# Substitutions in a minibinder against a Moraxella lincolnii protein

The target is the helix-hairpin-helix DNA-binding motif class 1 domain-containing protein from Moraxella lincolnii.

Target sequence: MVVIIATINAMLTYTPLMLTSLLKSDCMQYDEQHRPMVNINRADEATLTTLEGIGSSKAQAIILYREMFGGFANVDELAKVKGIGQKTVDNNRDRLSVID

Starting binder sequence: DIERRIDRPIDRIIAIVKRHNPGGSLGSPAAARRIQRLVDMYLDVTGEKNNPRFRALFDRKLRARLAAAA

Structure prediction before any mutation:
């Protein structure tokens, strides 16, 4: 009885049209996947190094900057980190965020 | 207030270094490198790197705090 109820709920939640739309949306996210957004106020070093032109040393500097100054107010402040110029910010702008 | 403006970043630098070196010495080579990175970053970002009076006061207070924290 519980299994039948769970199956019915799954079918109601994922009707063919709604499921197809969700799958296409998910596939478009994966296929077009453009790398995920990076919140420079929360991302760890490993995530920060996925940014173009940002190695381990610059990722550590980003973390130190946000600890020292309480965070980045906007993505352009990333250029205040030594070794990160406006060109690097602009090259990554479509992936950069300061909020979730 | 000048002293307040210098004391806050110095306290933050020490807190950051302690967090990254728990139980470790603030006099270690690794801690010294991190302190220097934070000082350089602060002076660059605030525009005080070309202010010798500010740098002298900052350095003096930082050295005093490091001696007291050791």
């Amino acid at each position: 009885m519980v299994v039948i109820i769970a199956t019915i709920n799954a079918m109601l939640t994922y009707t063919p049209l709604m499921l197809t739309s969700l799958l296409k949306s998910d596939c478009m996210q994966y296929d077009e996947q453009h790398r995920p957004m990076v919140n420079i106020n929360r991302a760890d070093e490993a995530t920060l190094t996925t940014l173009e032109g940002i190695g381990s040393s610059k990722a550590q500097a980003i973390i130190l900057y946000r600890e020292m100054f309480g965070g980045f107010a906007n993505v352009d402040e990333l250029a205040k980190v030594k070794g990160i110029g406006q060109k690097t910010v602009d090259n990554n702008r479509d992936r950069l965020s300061v909020i979730d | 207030d000048i002293e307040r403006r210098i004391d806050r970043p110095i306290d933050r630098i020490i807190a950051i270094v302690k967090r990254h070196n728990p139980g470790g010495s603030l006099g270690s080579p690794a801690a010294a490198r991190r302190i220097q990175r934070l000082v350089d970053m602060y002076l660059d970002v605030t525009g005080e790197k070309n202010n010798p009076r500010f740098r002298a006061l900052f350095d003096r207070k930082l050295r005093a705090r490091l001696a007291a924290a050791a």

All structures and changes in binding described here are computed predictions rather than laboratory measurements.

## Leucine in place of Arg12, alanine in place of Arg19

What happens when the binder's first helix gives up two arginines?

Result: The pair is predicted to weaken binding greatly, and the starting design remains the parent. In that design, Arg12 hydrogen-bonds to the backbone of target Glu67 and rests against target Met68, while Arg19 forms a salt bridge with the same glutamate. Neither new side chain can make these polar contacts, a plausible cause, but the variant cannot be placed reliably on the target.

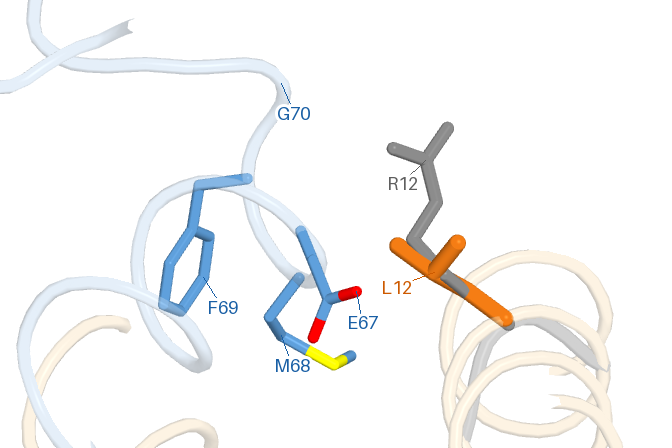
Leucine (orange) in place of Arg12 (gray), with target Glu67, Met68, Phe69 and Gly70 in blue. Each close-up shows one of several predicted models, with close polar atoms joined by dashes; the text goes by what most predictions agree on, which may be fewer bonds.

## Isoleucine in place of Val45

Does one extra carbon matter at this position in the binder's second helix?

Result: The calculation strongly disfavors it. The parent's Val45 sits against the rings of target Tyr65 and Phe69. Isoleucine's larger, branched shape may fit them poorly, though without a dependable model of the complex this is only a guess.

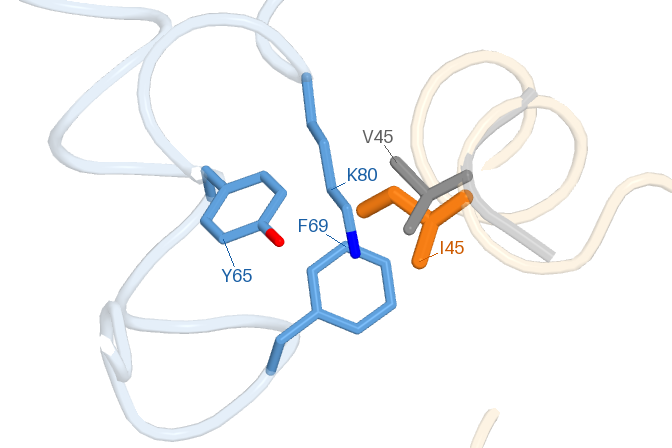
Isoleucine in place of Val45, with target Tyr65, Phe69 and Lys80.

## Alanine in place of Glu3, isoleucine in place of Arg34

How does the binder fare with a charge removed from each of its first two helices?

Result: This variant is favored by the calculation and becomes the parent. Binder position 3 has no lasting target contact before or after, and position 34 only grazes target Leu64 with either side chain. Binder His20 gains a contact with that leucine, which may help, but the contacts do not show which substitution is responsible.

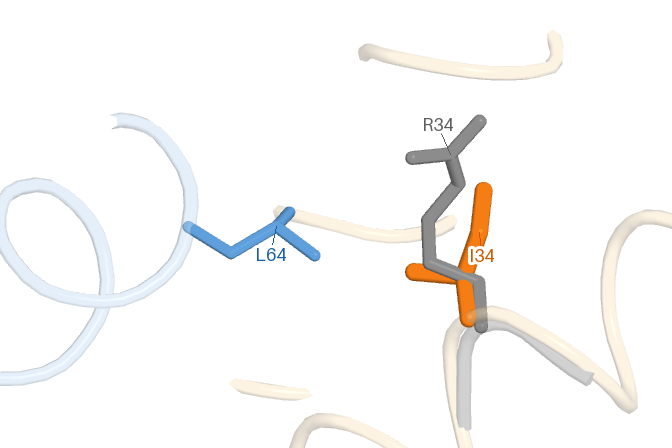
Isoleucine in place of Arg34, with target Leu64.

## Glutamine in place of Met41

What does a polar side chain of similar length do here in the second helix?

Result: It is predicted to weaken binding substantially. Binder Met41 lies against target Leu64, Tyr65 and Phe69, whereas glutamine keeps only the tyrosine contact. Lost hydrophobic packing probably explains the cost in this parent, despite a new hydrogen bond from binder Arg12 to the backbone of target Met68.

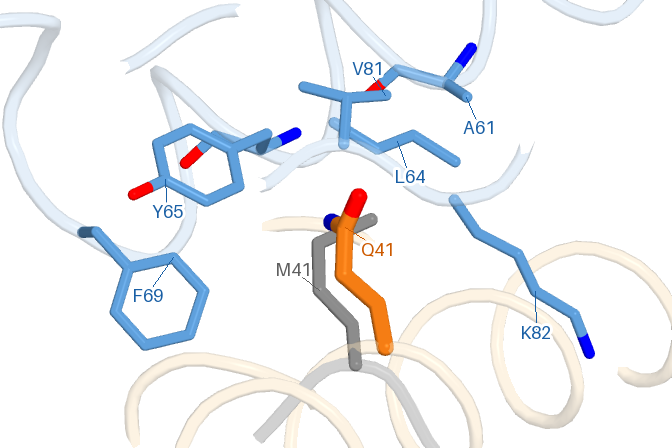
Glutamine in place of Met41, with target Leu64, Tyr65 and Phe69.

## Phenylalanine in place of Arg12

Can an aromatic ring do the work of this binder arginine?

Result: The ring is strongly disfavored by the calculation, which finds no trustworthy bound arrangement. Phenylalanine could in principle cover target Met68, but its side chain cannot hydrogen-bond to the target backbone as Arg12 does. Hydrophobic bulk alone seems insufficient here.

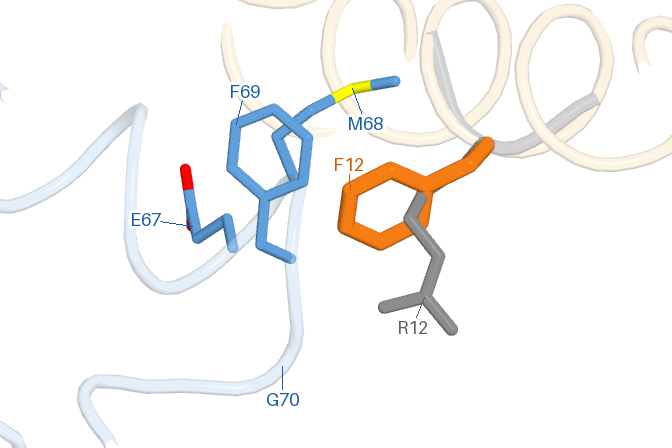
Phenylalanine in place of Arg12, with target Glu67 and Met68.

## Alanine in place of both Arg19 and Arg37

What follows from trimming two binder arginines to methyl groups?

Result: Predicted binding weakens sharply. Position 19 loses its salt bridge to target Glu67 and makes no consistent contact instead. Position 37, in the second helix, loses a hydrogen bond to the backbone of target Ser57 and now only brushes target Leu64. Either substitution, or both, could account for the drop.

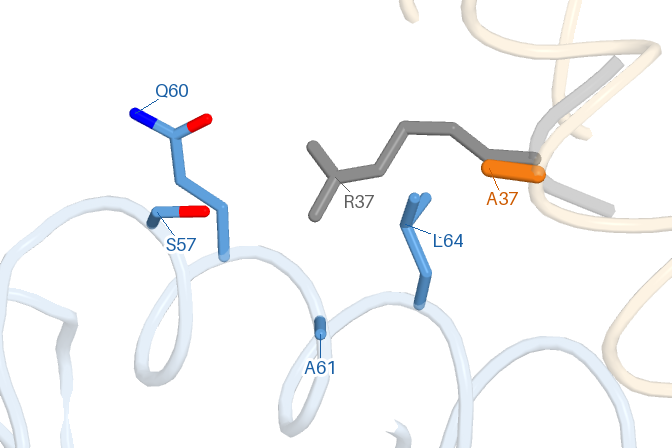
Alanine in place of Arg37, with target Ser57, Gln60, Ala61 and Leu64.

## Valine in place of Ile16

Does one carbon fewer matter at this position in the first helix?

Result: The substitution is predicted to weaken binding, and the parent stands. Binder Ile16 touches both Glu67 and Met68 of the target, but valine reaches only Glu67. The extra carbon appears useful for covering the methionine's hydrophobic side chain.

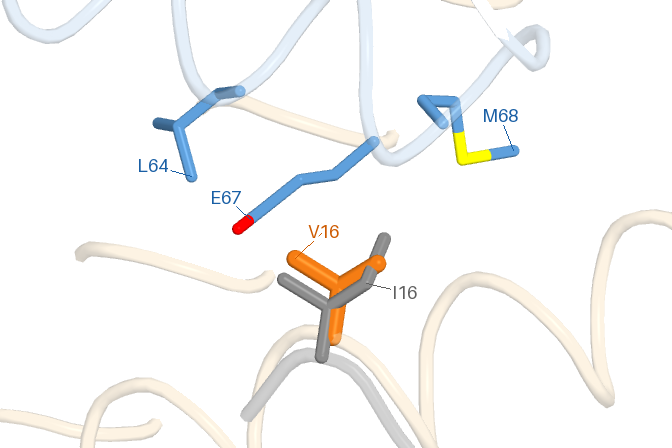
Valine in place of Ile16, with target Leu64, Glu67 and Met68.

## Methionine in place of Arg37

How does a long, uncharged side chain compare with arginine here?

Result: Predicted binding is about unchanged, so the parent is kept. Methionine gives up the hydrogen bond to target Ser57 but lies against target Ala61 as well as Leu64. Binder Ile34 and Met41 gain contacts with target Leu64 and Ala61, respectively, while binder Tyr42 loses target Phe69. Added hydrophobic packing seems to balance the losses, suggesting that the hydrogen bond is replaceable.

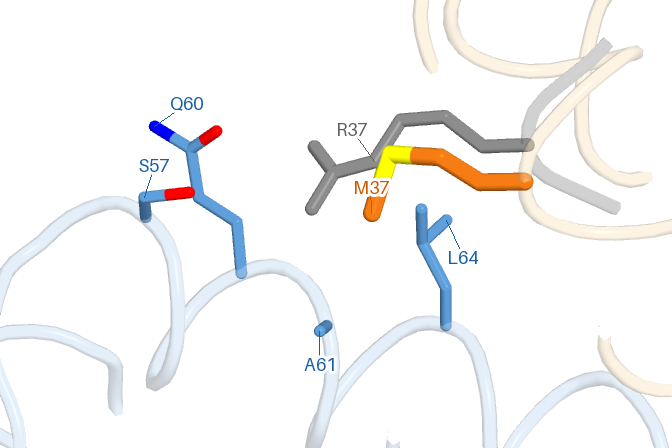
Methionine in place of Arg37, with target Ser57, Gln60, Ala61 and Leu64.

## Valine in place of Ile16, arginine in place of Val45

What if valine at binder position 16 is paired with a new charge in the second helix?

Result: The calculation rates the variant about level with the parent, and neither substitution is kept. Val16 again misses target Met68. Arg45 retains contact with target Phe69 and hydrogen-bonds to target Tyr65, although it approaches the like charge of target Lys80. Since Val16 alone is disfavored in the same parent, the arginine appears to compensate, perhaps through that hydrogen bond.

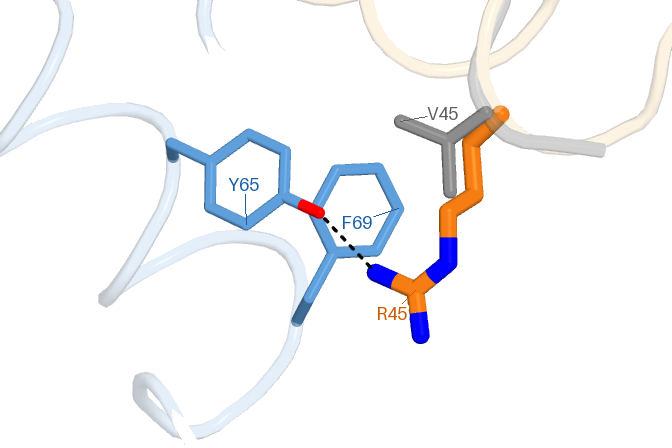
Arginine in place of Val45, with target Tyr65 and Phe69.

## Leucine in place of Tyr42

What is the effect of an aliphatic side chain at this aromatic position in the second helix?

Result: Leucine is predicted to weaken binding greatly. The parent's Tyr42 spans target Met68 and Phe69, and aromatic rings generally pair well with both methionine sulfur and other rings. Leucine may be too small to bridge them, but its own contacts cannot be modelled with confidence.

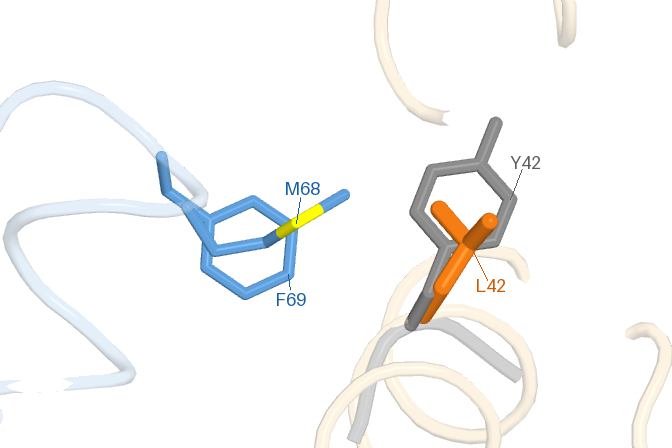
Leucine in place of Tyr42, with target Met68 and Phe69.

## Serine in place of Asp1

What comes of removing a negative charge from the loop at the binder's N-terminus?

Result: Serine is predicted to strengthen binding and is carried into the new parent. Neither residue makes sustained contact with the target. Elsewhere, binder Lys49 no longer sits close to target Lys82, which could ease repulsion, but the contacts offer no direct explanation.

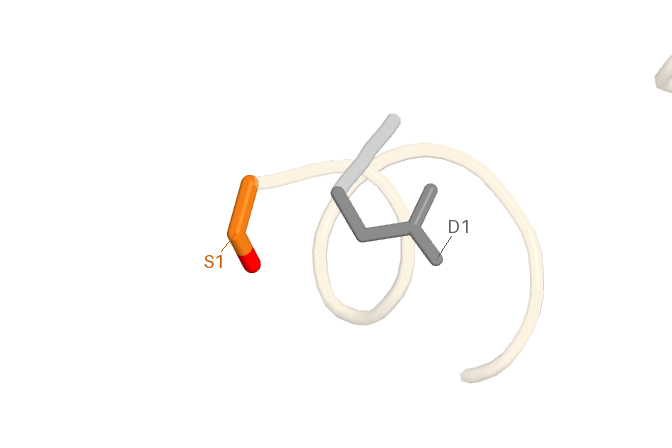
Serine in place of Asp1, with no target residue near enough to be drawn.

## Isoleucine in place of Arg12, leucine in place of Arg19

How do two branched hydrophobic side chains serve in the first helix?

Result: They are heavily disfavored by the calculation, leaving the binder's placement uncertain. In this parent, Arg12 leans on target Met68 and Arg19 pairs with target Glu67. Losing the salt bridge and arginine's long reach probably matters, though the two effects cannot be separated.

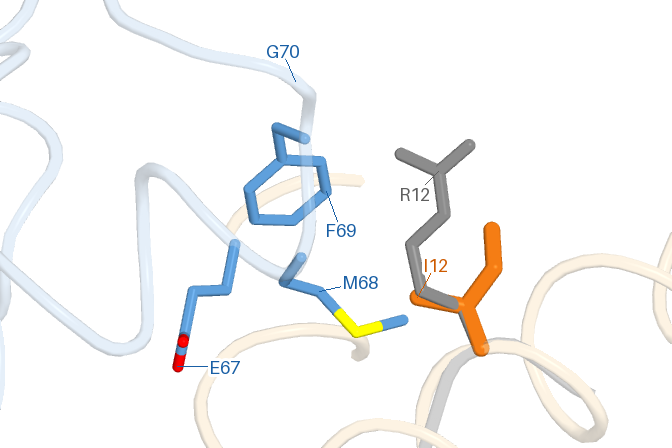
Isoleucine in place of Arg12, with target Glu67 and Met68.

## Phenylalanine in place of Arg37, glutamine in place of Met41

What happens when a ring and an amide arrive one turn apart in the second helix?

Result: Together they are predicted to strengthen binding, and this variant becomes the parent. Binder Phe37 covers target Ala61 and Leu64, giving up arginine's hydrogen bonds to target Ser57 and Gln60. Binder Gln41 leaves Ala61 and Leu64, which methionine touches in the previous parent, but keeps target Tyr65 and Phe69. It also reaches target Val81 and Lys82 and hydrogen-bonds to the backbone of Lys80 and Lys82. Nearby, binder Asp40 gains a salt bridge to target Lys82, and binder Ile34 settles against target Leu64.

Glutamine alone is strongly disfavored in an earlier parent, so context seems decisive. The ring may take over the hydrophobic patch and free the amide to find backbone partners, although phenylalanine is never tested alone.

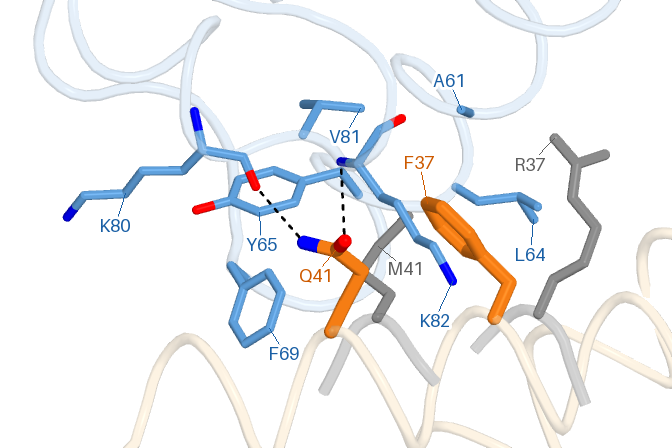
Phenylalanine in place of Arg37 and glutamine in place of Met41, with target Ala61, Leu64, Tyr65, Phe69, Lys80, Val81 and Lys82.

## Glutamate in place of Arg19

How does reversing this charge in the first helix affect the binder?

Result: The reversal is predicted to weaken binding severely, and no reliable complex emerges. The parent's Arg19 forms a salt bridge with target Glu67. Glutamate would replace that attraction with repulsion, the likeliest reason for the outcome.

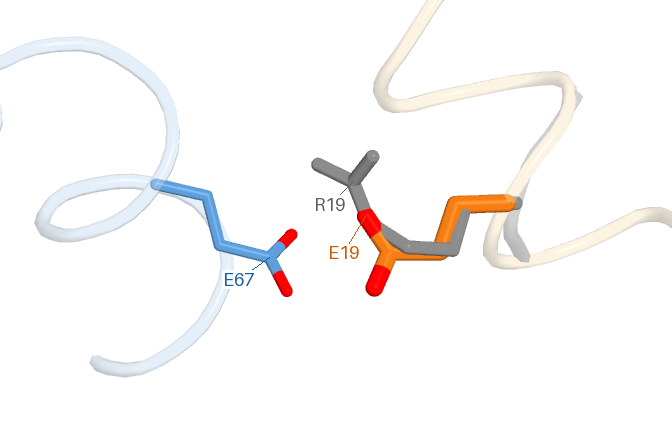
Glutamate in place of Arg19, with target Glu67.

## Tyrosine in place of Ile16, valine in place of Phe37

What if the binder's first helix gains a ring and its second loses one?

Result: The calculation disfavors this pair by a wide margin and cannot position the variant with confidence. Tyrosine may crowd the space where Ile16 meets target Glu67 and Met68, while valine may fall short of the target's Ala61 and Leu64, which Phe37 covers. Neither explanation is tested separately.

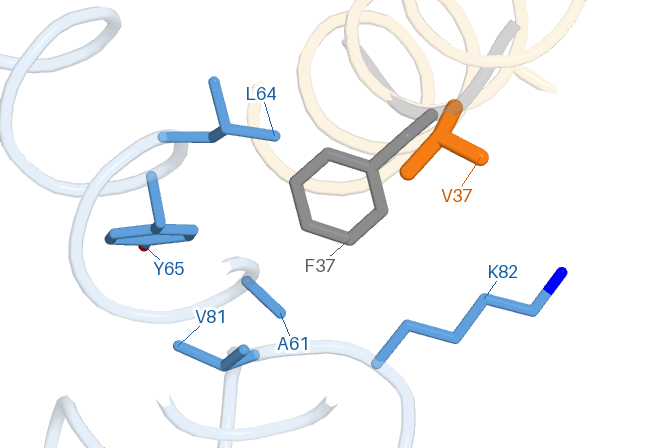
Valine in place of Phe37, with target Ala61, Leu64 and Tyr65.

## Histidine in place of Ile34, methionine in place of Tyr42

How does the second helix fare with a polar ring at one position and a flexible chain at another?

Result: Binding is predicted to weaken greatly, so the parent stays. Histidine may suit target Leu64 less well than the hydrophobic Ile34 does, and methionine lacks the flat face that Tyr42 offers target Met68 and Phe69. With no dependable structure for the variant, either could be responsible.

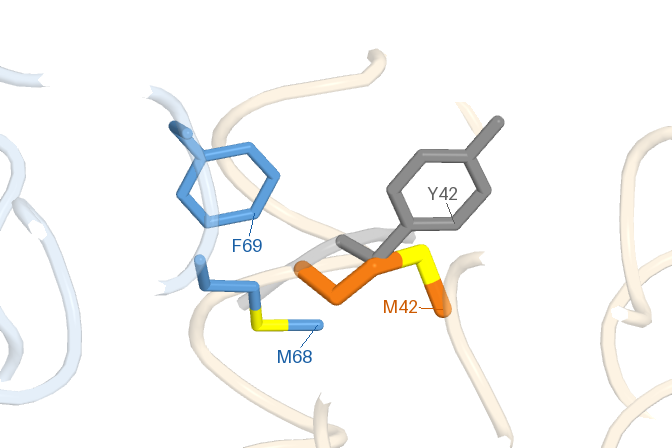
Methionine in place of Tyr42, with target Met68 and Phe69.

## The final design

The best design is the parent carrying Ser1, Ala3, Ile34, Phe37 and Gln41, and the calculation strongly favors it over the starting binder.

Final binder sequence: SIARRIDRPIDRIIAIVKRHNPGGSLGSPAAARIIQFLVDQYLDVTGEKNNPRFRALFDRKLRARLAAAA

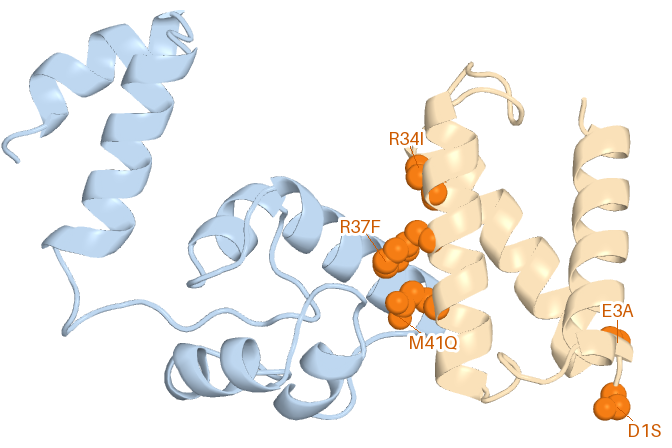
The final complex, with the target pale blue, the binder pale orange and the side chains that differ from the start as orange spheres.

## What this target wants from a binder

The predictions favor hydrophobic cover for the target's helical surface at Ala61, Leu64, Tyr65, Met68 and Phe69. Binder Ile13, Ile16, Leu38 and Tyr42 gather around target Met68, while binder Ile34, Phe37 and Leu38 cover target Leu64. Binder Val45 meets target Tyr65 and Phe69, where arginine also appears acceptable but isoleucine does not.

Around this patch, the favored design places polar partners. Binder Arg19 and His20 engage target Glu67, binder Arg12 reaches the target backbone, and binder Asp40 pairs with target Lys82. Glutamine at binder position 41 adds hydrogen bonds to the target backbone, but among these variants it is favored only alongside Phe37.

The predictions argue against hydrophobic replacements for binder Arg12, a negative charge at position 19, shortening Ile16 without compensation and removing the ring at position 42. Small side chains at position 37 also look unpromising, although they appear only in paired substitutions.